Designing a minibinder against a bacterial YceI-like protein

The target is a lipid/polyisoprenoid-binding YceI-like domain-containing protein from bacteria.

Target sequence: MKSFFLVSLFFSFVLGANYKINESKVTYYGNHYLHKWEGSSSNIKGGVSFNKFNGKYQCSLTIPLNTFSSGNANRDSNMLIYCKAFDFPAIQFQSTSISLNQKSIDIEGSIDFAGIRRPLKTTAIINELSDEYFSIEGQFEISLSEFEIKRPSLMFVKIEDNMQIQYLIKGVINE

Starting binder sequence: MNEELKDMIDELYEMADNMGGEKGKKLKFLLRIAMKKLEKIMKSGDDDDDEDEEIRENLHEVREYIEGKYDPSF

Backbone model:
């Protein structure tokens, strides 16, 4: 009796779940010789789905550029201009591989930003993971020049090309 | 042109000094580099109008930055 119950519970945990993102924060960090700044969006749209046919998770995310706020309206307007938001109003992410480890998740996929698609790899720390909800966080860097984004300058000094991105993403089970 | 650019750098240096703080110190450092660049151009005798005009454009941007009209960021 206990062995069949344990096997049944084990098979239930092997079956995946779909999640809808219900809380998020993505923060970018900008740097210039004269000053540092940051901006964030709490408006990540999308979710995580489980494909029963291949047993794999897939993640699809969208972040509208106009939801980023840095606390400076002129800077936020510059972001929309420099990142070509009129033509490409949102950042898109599509996973190609999601691998769970004991305390982390290895995520691979592609990011579409400012009209250019680039590969992305990030390892997220698992804050909480259950059948009903998850919380993960991590970081990665992007190169503005790889997205062909012009970099504002002052006195022959451009903003730093490498930009650190931090994320916190929470989701709930989506039936 | 070169004397005008020297006067602009000196004026902006004073403005950055009055600004103070870490930002003012860094801005004074960049202005000292601009002065050395200008002095090198004058000493070489190579009067490239493109180089002088580039310095002028950058000095105008510094003034706008100090006045809160320009921010190199997004």
């Amino acid at each position: 009796m206990k062995s069949f119950f344990l096997v049944s519970l084990f098979f239930s945990f092997v079956l995946g779940a779909n999640y809808k993102i219900n809380e998020s924060k993505v923060t970018y960090y900008g740097n210039h010789y004269l000053h540092k700044w940051e901006g964030s969006s709490s408006n990540i749209k999308g979710g995580v789905s489980f494909n029963k046919f291949n047993g794999k998770y897939q993640c699809s995310l969208t972040i509208p550029l106009n939801t980023f706020s840095s606390g400076n309206a002129n800077r936020d307007s510059n972001m929309l201009i420099y990142c070509k938001a009129f033509d490409f109003p949102a950042i898109q992410f599509q996973s190609t591989s999601i691998s769970l480890n004991q305390k982390s998740i290895d995520i691979e996929g592609s990011i579409d930003f400012a009209g250019i698609r680039r590969p992305l790899k990030t390892t997220a720390i698992i804050n909480e993971l259950s059948d009903e909800y998850f919380s993960i966080e991590g970081q990665f860097e992007i190169s503005l020049s790889e997205f062909e984004i012009k970099r504002p300058s002052l006195m022959f000094v451009k903003i730093e090309d490498n930009m650190q991105i931090q994320y916190l993403i929470k989701g709930v089970i989506n039936e | 042109m070169n004397e005008e650019l020297k006067d602009m750098i000196d004026e902006l240096y004073e403005m950055a000094d009055n600004m103070g703080g870490e930002k003012g110190k860094k801005l004074k450092f960049l202005l000292r580099i601009a002065m050395k660049k200008l002095e090198k151009i004058m000493k070489s005798g190579d009067d490239d109008d493109d180089e002088d005009e580039e310095i002028r454009e950058n000095l105008h941007e510094v003034r706008e930055y100090i006045e809160g009209k320009y921010d190199p960021s997004f």

No experiment stands behind the structures or binding outcomes described here; all are computed predictions.

Step 1. Can you tell whether F29V/I33M in the starting binder compromises predicted binding? Result: It doesn't; it strengthens it. In the binder's second helix, Phe29 rests against the target's Tyr33, which the smaller Val29 only grazes. Binder position 33 makes no lasting contact as either isoleucine or methionine. The contacts do not explain the gain, and neither substitution can be credited alone. The pair is kept, and this variant becomes the working design.

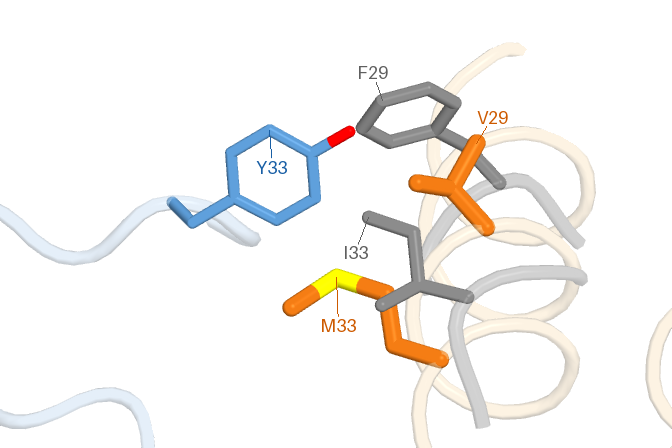
F29V/I33M near the target's Tyr33, with old side chains in gray, new ones in orange and target residues in blue. Each close-up shows one of several predicted models, with close polar atoms joined by dashes; the description keeps to bonds found in a majority of the models.

Step 2. Is the E54R/Y70S variant predicted to bind more strongly than the working design, or more weakly? Result: More weakly, so it is dropped. Position 54, in the binder's third helix, touches the target's Phe156 with either charge. In the binder's tail loop, Tyr70 covers the target's Leu154 and hydrogen-bonds to the Ser153 backbone, while Ser70 does neither. The binder's Pro72 and Ser73 each lose a contact too, although its Tyr65 gains a hydrogen bond to the target's His35. Uncovering the nonpolar Leu154 is a plausible cost.

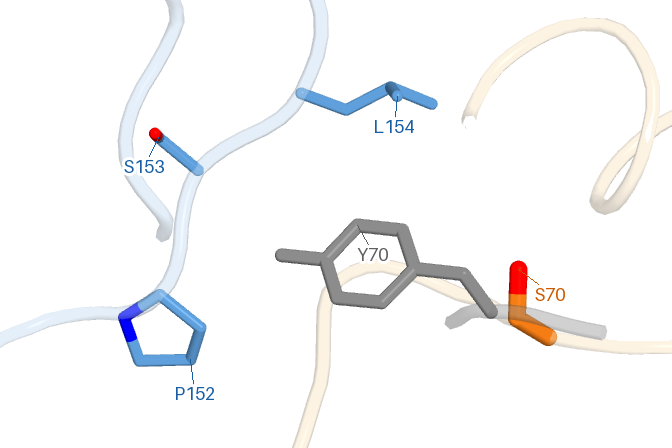
Y70S beside the target's Pro152, Ser153 and Leu154.

Step 3. Is A34E/F74S expected to harm or help the complex? Result: It is very harmful, leaving no reliable model of how the binder sits. The binder's Ala34, in the second helix, just brushes the target's Met155, so glutamate would bring a charge to a greasy surface. Phe74, the binder's last residue, nestles among target residues including Met79, Tyr82, Pro152 and Ile159, a space serine could hardly fill. Either change could be responsible, and both are discarded.

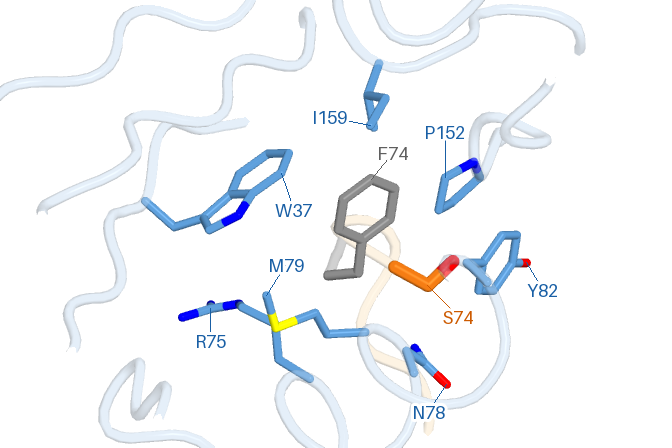
F74S overlaid on the earlier design's pose, among target residues including Trp37, Met79, Tyr82, Pro152 and Ile159.

Step 4. Does L30V/S73T sacrifice predicted binding strength? Result: Yes, severely, and the variant is set aside without a trustworthy binding mode. From the second helix, the binder's Leu30 reaches the target's Tyr33, Leu34 and Met155. Its tail residue Ser73 lies against the target's Trp37 and Arg75 and hydrogen-bonds to Arg75 and Asn78. Valine may be too short for the first job, or threonine's extra methyl awkward for the second.

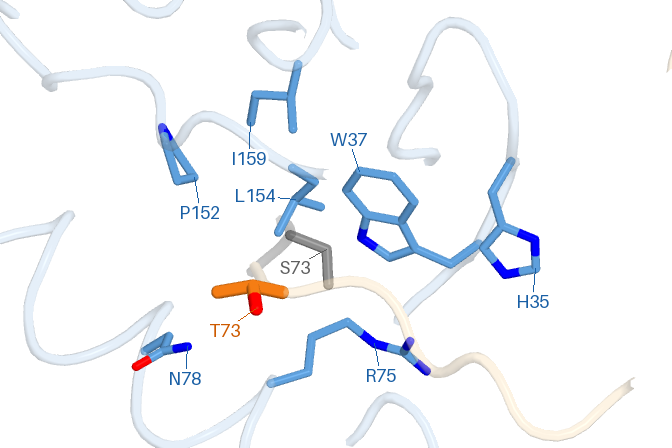
S73T near the target's His35, Trp37, Arg75 and Asn78.

Step 5. Would you say N58V/S73V compromises modelled binding? Result: Yes, badly, so neither change stays. In the third helix, the binder's Asn58 hydrogen-bonds to the backbone of the target's Met155 and Phe156. Val58 still touches both but has no amide to bond with. Val73 exchanges serine's target partners for Pro152. The binder's Leu31 gains a contact, but its Glu54, Leu59 and Val62 lose theirs along target residues 154 to 156. The grip on this target loop appears to loosen.

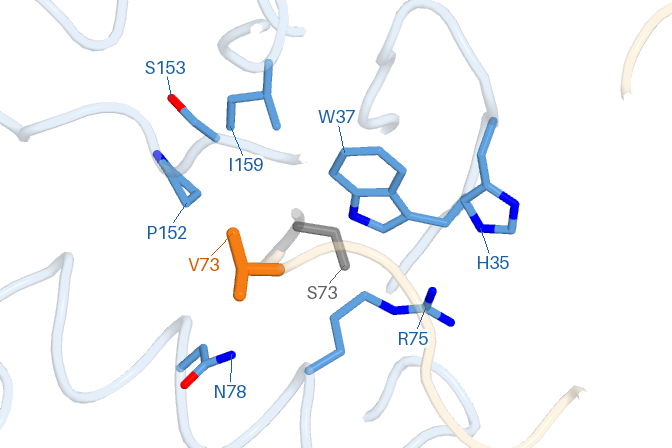
S73V near the target's Trp37, Arg75, Asn78 and Pro152.

Step 6. Which better describes the K26I/S73L variant in the predictions: a stronger binder than the working design, or a weaker one? Result: A much weaker one, with no dependable placement, and it is rejected. The binder's Lys26, in the second helix, lies along the target's Tyr33 and Leu34 and hydrogen-bonds to the Tyr33 backbone. An isoleucine side chain cannot make that bond. Leucine may also be too bulky in place of Ser73, so the cause remains open.

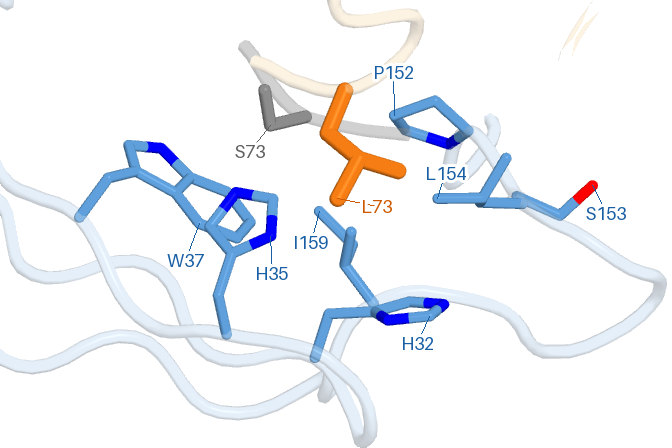
S73L near the target's His32, His35, Trp37 and Pro152.

Step 7. Is Y65R/Y70R harmful or helpful to the modelled complex? Result: Harmful, and the working design stands. In the third helix, the binder's Tyr65 spans the target's Leu34 and Leu154, whereas Arg65 keeps only Leu154. Arg70 makes no lasting contact. The binder shifts, picking up contacts along the target's Leu154 to Phe156, but its Asp71 loses a hydrogen bond to the target's His35 and a salt bridge to Arg75. Flexible, charged arginines probably cover these leucines less well than aromatic rings do.

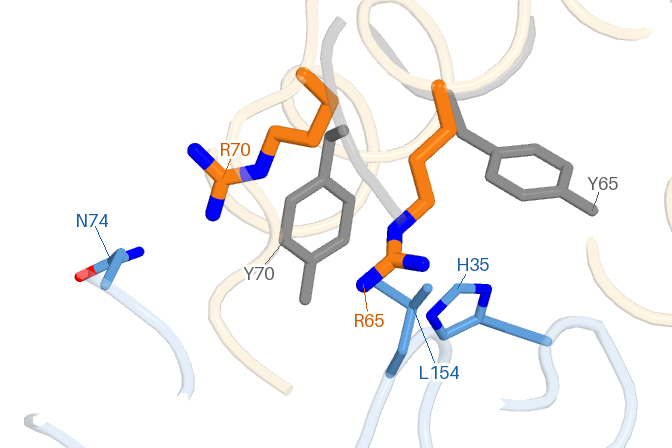
Y65R/Y70R near the target's His35, Asn74 and Leu154, with the old binder overlaid on the new pose.

Step 8. Does K26P/Y65L give up predicted binding strength? Result: Yes, a great deal, and it is not kept. The binder's Pro26 still touches the target's Tyr33 but loses lysine's hydrogen bond and its contact with Leu34. Proline can also distort a helix. Leu65 scarcely reaches the two target leucines that tyrosine covers. The binder moves, and its tail finds the target's Asn72, but new contacts apparently cannot offset the weakened hold around Leu34.

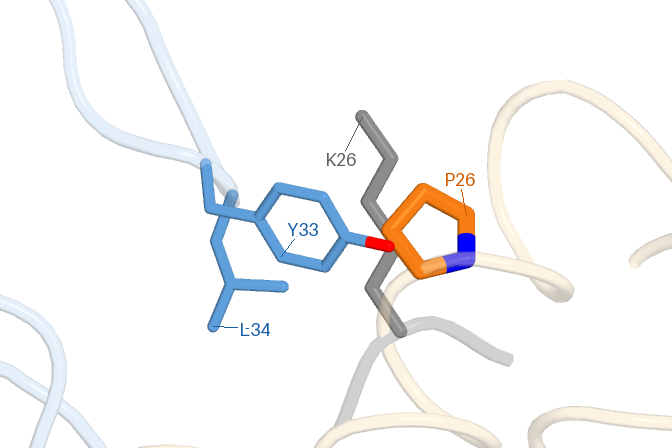
K26P beside the target's Tyr33 and Leu34.

Step 9. Can you tell whether L30Y/Y65H compromises computed binding? Result: Yes, heavily, so the pair is dropped. The binder's Tyr30 retains the target's Met155 but loses Tyr33 and Leu34. The smaller, more polar His65 retains Leu154 but also loses Leu34. Elsewhere, the binder's Lys37 and Leu59 let go of the target's Phe156 and Met155, respectively. Both substitutions withdraw from Leu34, which suggests that covering it matters.

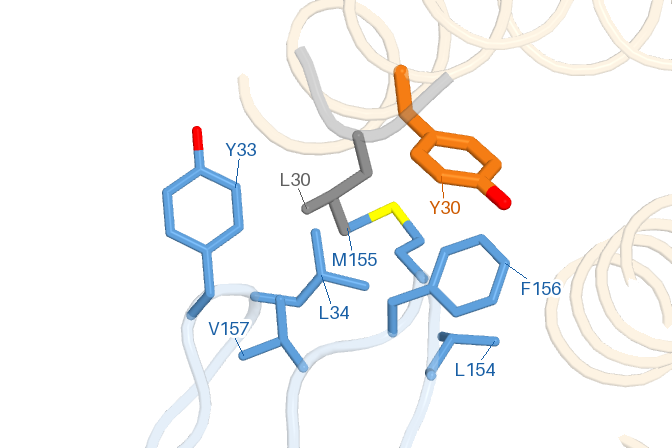
L30Y near the target's Tyr33, Leu34 and Met155.

Step 10. Is the K26I/P72K variant expected to be a stronger binder than the working design, or a weaker one? Result: Far weaker, with no credible bound arrangement, and it is discarded. Isoleucine again removes the side chain with which binder position 26 bonds to the target's Tyr33. In the binder's tail, Pro72 sits against the target's His32, Ser153 and Leu154, and lysine would replace its rigid ring with a floppy, charged chain. K26I is never tried alone, so its share of the loss is unknown.

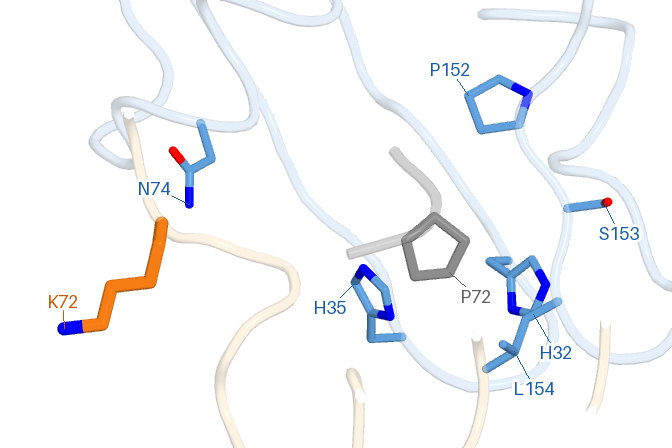
P72K overlaid on the earlier design's pose, near the target's His32, Ser153 and Leu154.

Step 11. Is L30I/Y70L predicted to harm or help the complex? Result: It helps, and both substitutions enter the working design. The binder's Ile30 keeps leucine's target partners and adds Phe156 and Val157. Leu70 gives up the hydrogen bond to the target's Ser153 but covers Met155 as well as Leu154. The binder shifts so that its Ala34, Ile55 and Leu59 meet the target's Phe156 in place of Lys37 and Glu54, while its Asn58 loses the bond to Met155. Better nonpolar packing probably outweighs the lost bonds, though the credit belongs to the pair.

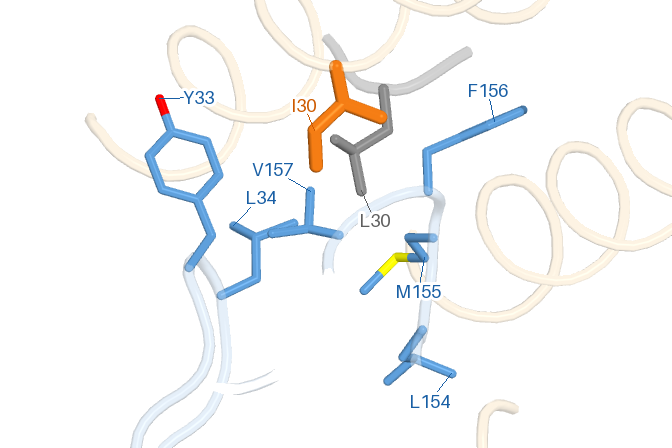
L30I among the target's Tyr33, Leu34, Met155, Phe156 and Val157.

Step 12. Does S73P sacrifice modelled binding strength? Result: No, strength improves, and the proline is carried forward. In the current pose, the binder's Ser73 offers only a backbone hydrogen bond to the target's Asn78. Pro73 preserves it and adds contact with Leu154. Its ring may also hold the tail in a suitable shape. Threonine, valine and leucine would not restrain the backbone this way, though each was tried alongside another change and in an earlier design.

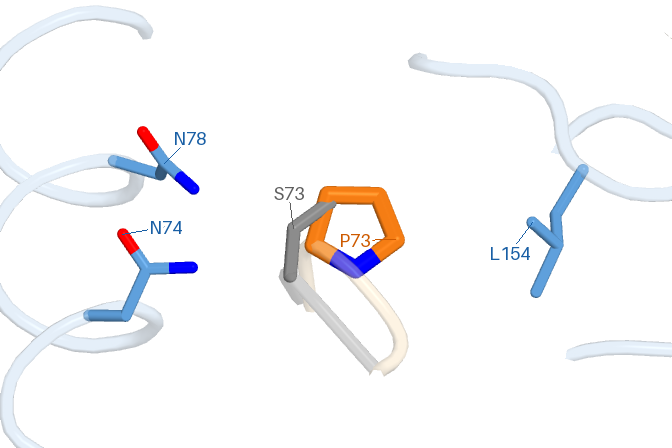
S73P near the target's Asn74, Asn78 and Leu154.

Step 13. Would you say E57A compromises predicted binding? Result: No, binding is essentially intact. Position 57, in the binder's third helix, has no lasting contact with the target as either glutamate or alanine, so removing the charge seems to matter little. With nothing gained, the working design keeps Glu57.

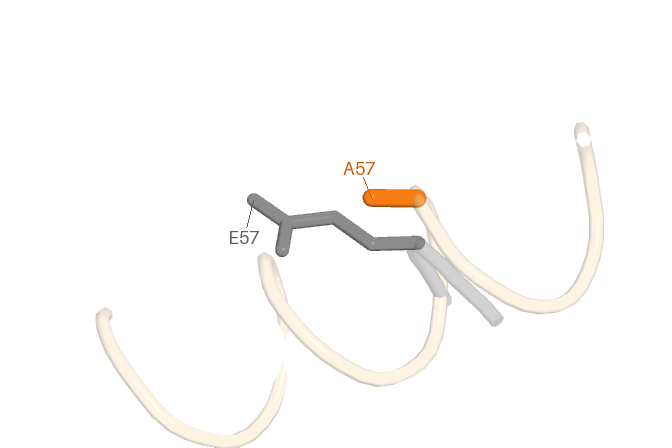
E57A, with no target residue close enough to be drawn.

Step 14. Which better describes the modelled Y65F variant: stronger than the working design, or weaker? Result: Neither; it binds about equally well. The binder's Tyr65 now lies against the target's Leu34 and Met155 and hydrogen-bonds to the Leu34 backbone. Phe65 loses the bond but keeps both packing partners, which suggests that the ring matters more than its hydroxyl. Tyr65 stays.

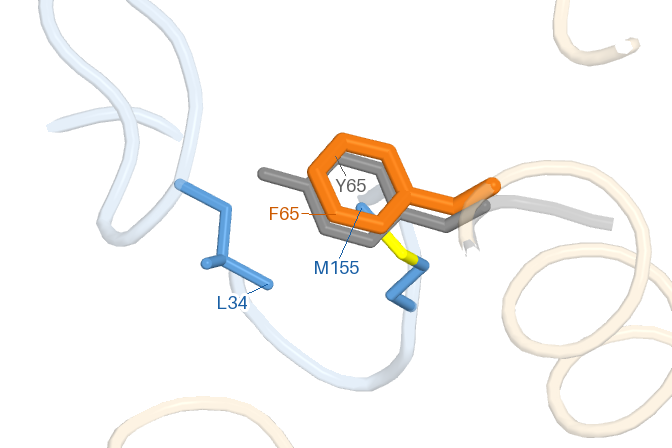
Y65F beside the target's Leu34 and Met155.

Step 15. Is I30Y harmful or helpful to the predicted complex? Result: Very harmful, so Ile30 stays. The binder's Tyr30 still touches the target's Tyr33, Phe156 and Val157 but loses Leu34. The binder's Ile55 also parts from Phe156, and its Tyr65 loses the bond to Leu34. This lone substitution echoes step 9: a large ring seems to fit poorly between the two target loops, disturbing its neighbors.

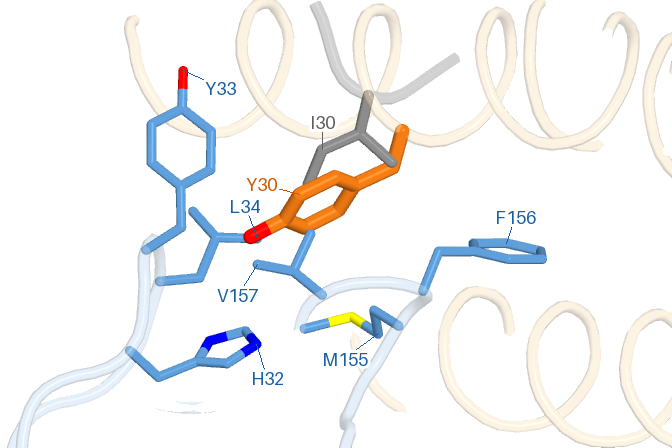
I30Y among the target's Tyr33, Leu34, Phe156 and Val157.

Step 16. Does F74S cost predicted binding strength? Result: Yes, a great deal, and it is rejected. In this pose, the binder's Phe74 sits among the target's His32, His35, Trp37, Pro152 to Leu154 and Ile159, with backbone hydrogen bonds to His35 and Arg75. Ser74 merely touches Arg75, and the binder's Pro73 loses its bond to the target's Asn78. The ring appears to anchor the tail, and losing it could by itself account for step 3.

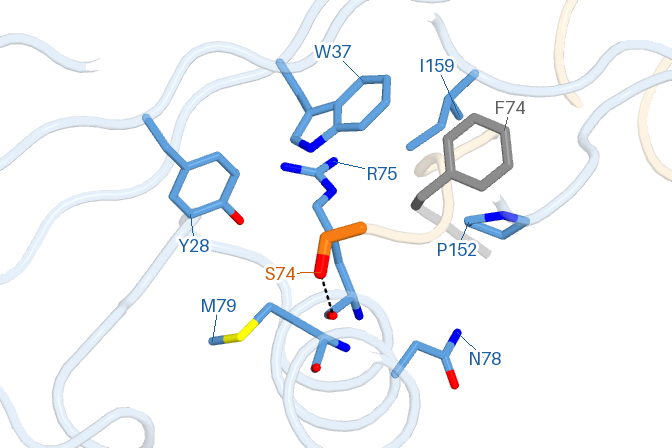
F74S near the target's Trp37, Arg75, Asn78, Pro152 and Ile159.

The best design overall comes from step 12 and carries F29V/L30I/I33M/Y70L/S73P. It is predicted to bind far better than the starting binder, with a confidently modelled interface.

Final binder sequence: MNEELKDMIDELYEMADNMGGEKGKKLKVILRMAMKKLEKIMKSGDDDDDEDEEIRENLHEVREYIEGKLDPPF

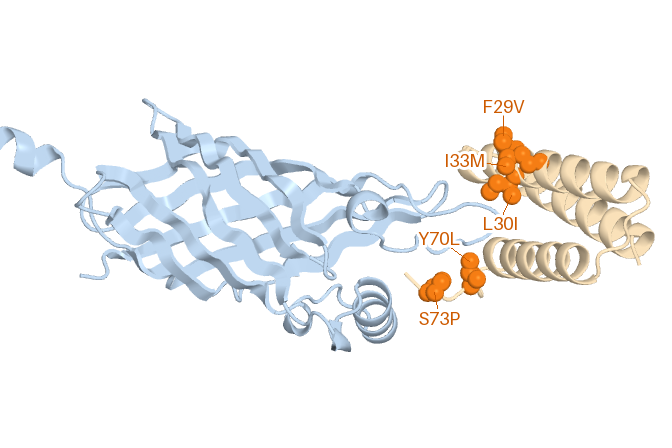
The final complex, with the target in pale blue, the binder in pale orange and side chains that differ from the start as orange spheres.

For this target, the predictions favor nonpolar coverage of two loops, one bearing Tyr33 and Leu34 and the other running from Leu154 to Val157. On the binder, they favor a medium aliphatic side chain such as Ile30 bridging those loops, with Ala34, Ile55, Leu59 and Val62 around the target's Phe156. Binder position 65 suits tyrosine or phenylalanine, and position 70 suits leucine. The binder's Lys26 and Asn58 bond to the target's backbone and look worth keeping, although neither is changed alone. In the binder's tail, the predictions favor Pro72 and Pro73 leading into the aromatic anchor Phe74, while position 57, away from the interface, tolerates alanine.

The clearest binder changes to avoid, according to the predictions, are tyrosine at 30 and serine at 74. Paired substitutions also argue, less firmly, against glutamate at 34, arginine, leucine or histidine at 65, serine or arginine at 70, and threonine, valine or leucine at 73.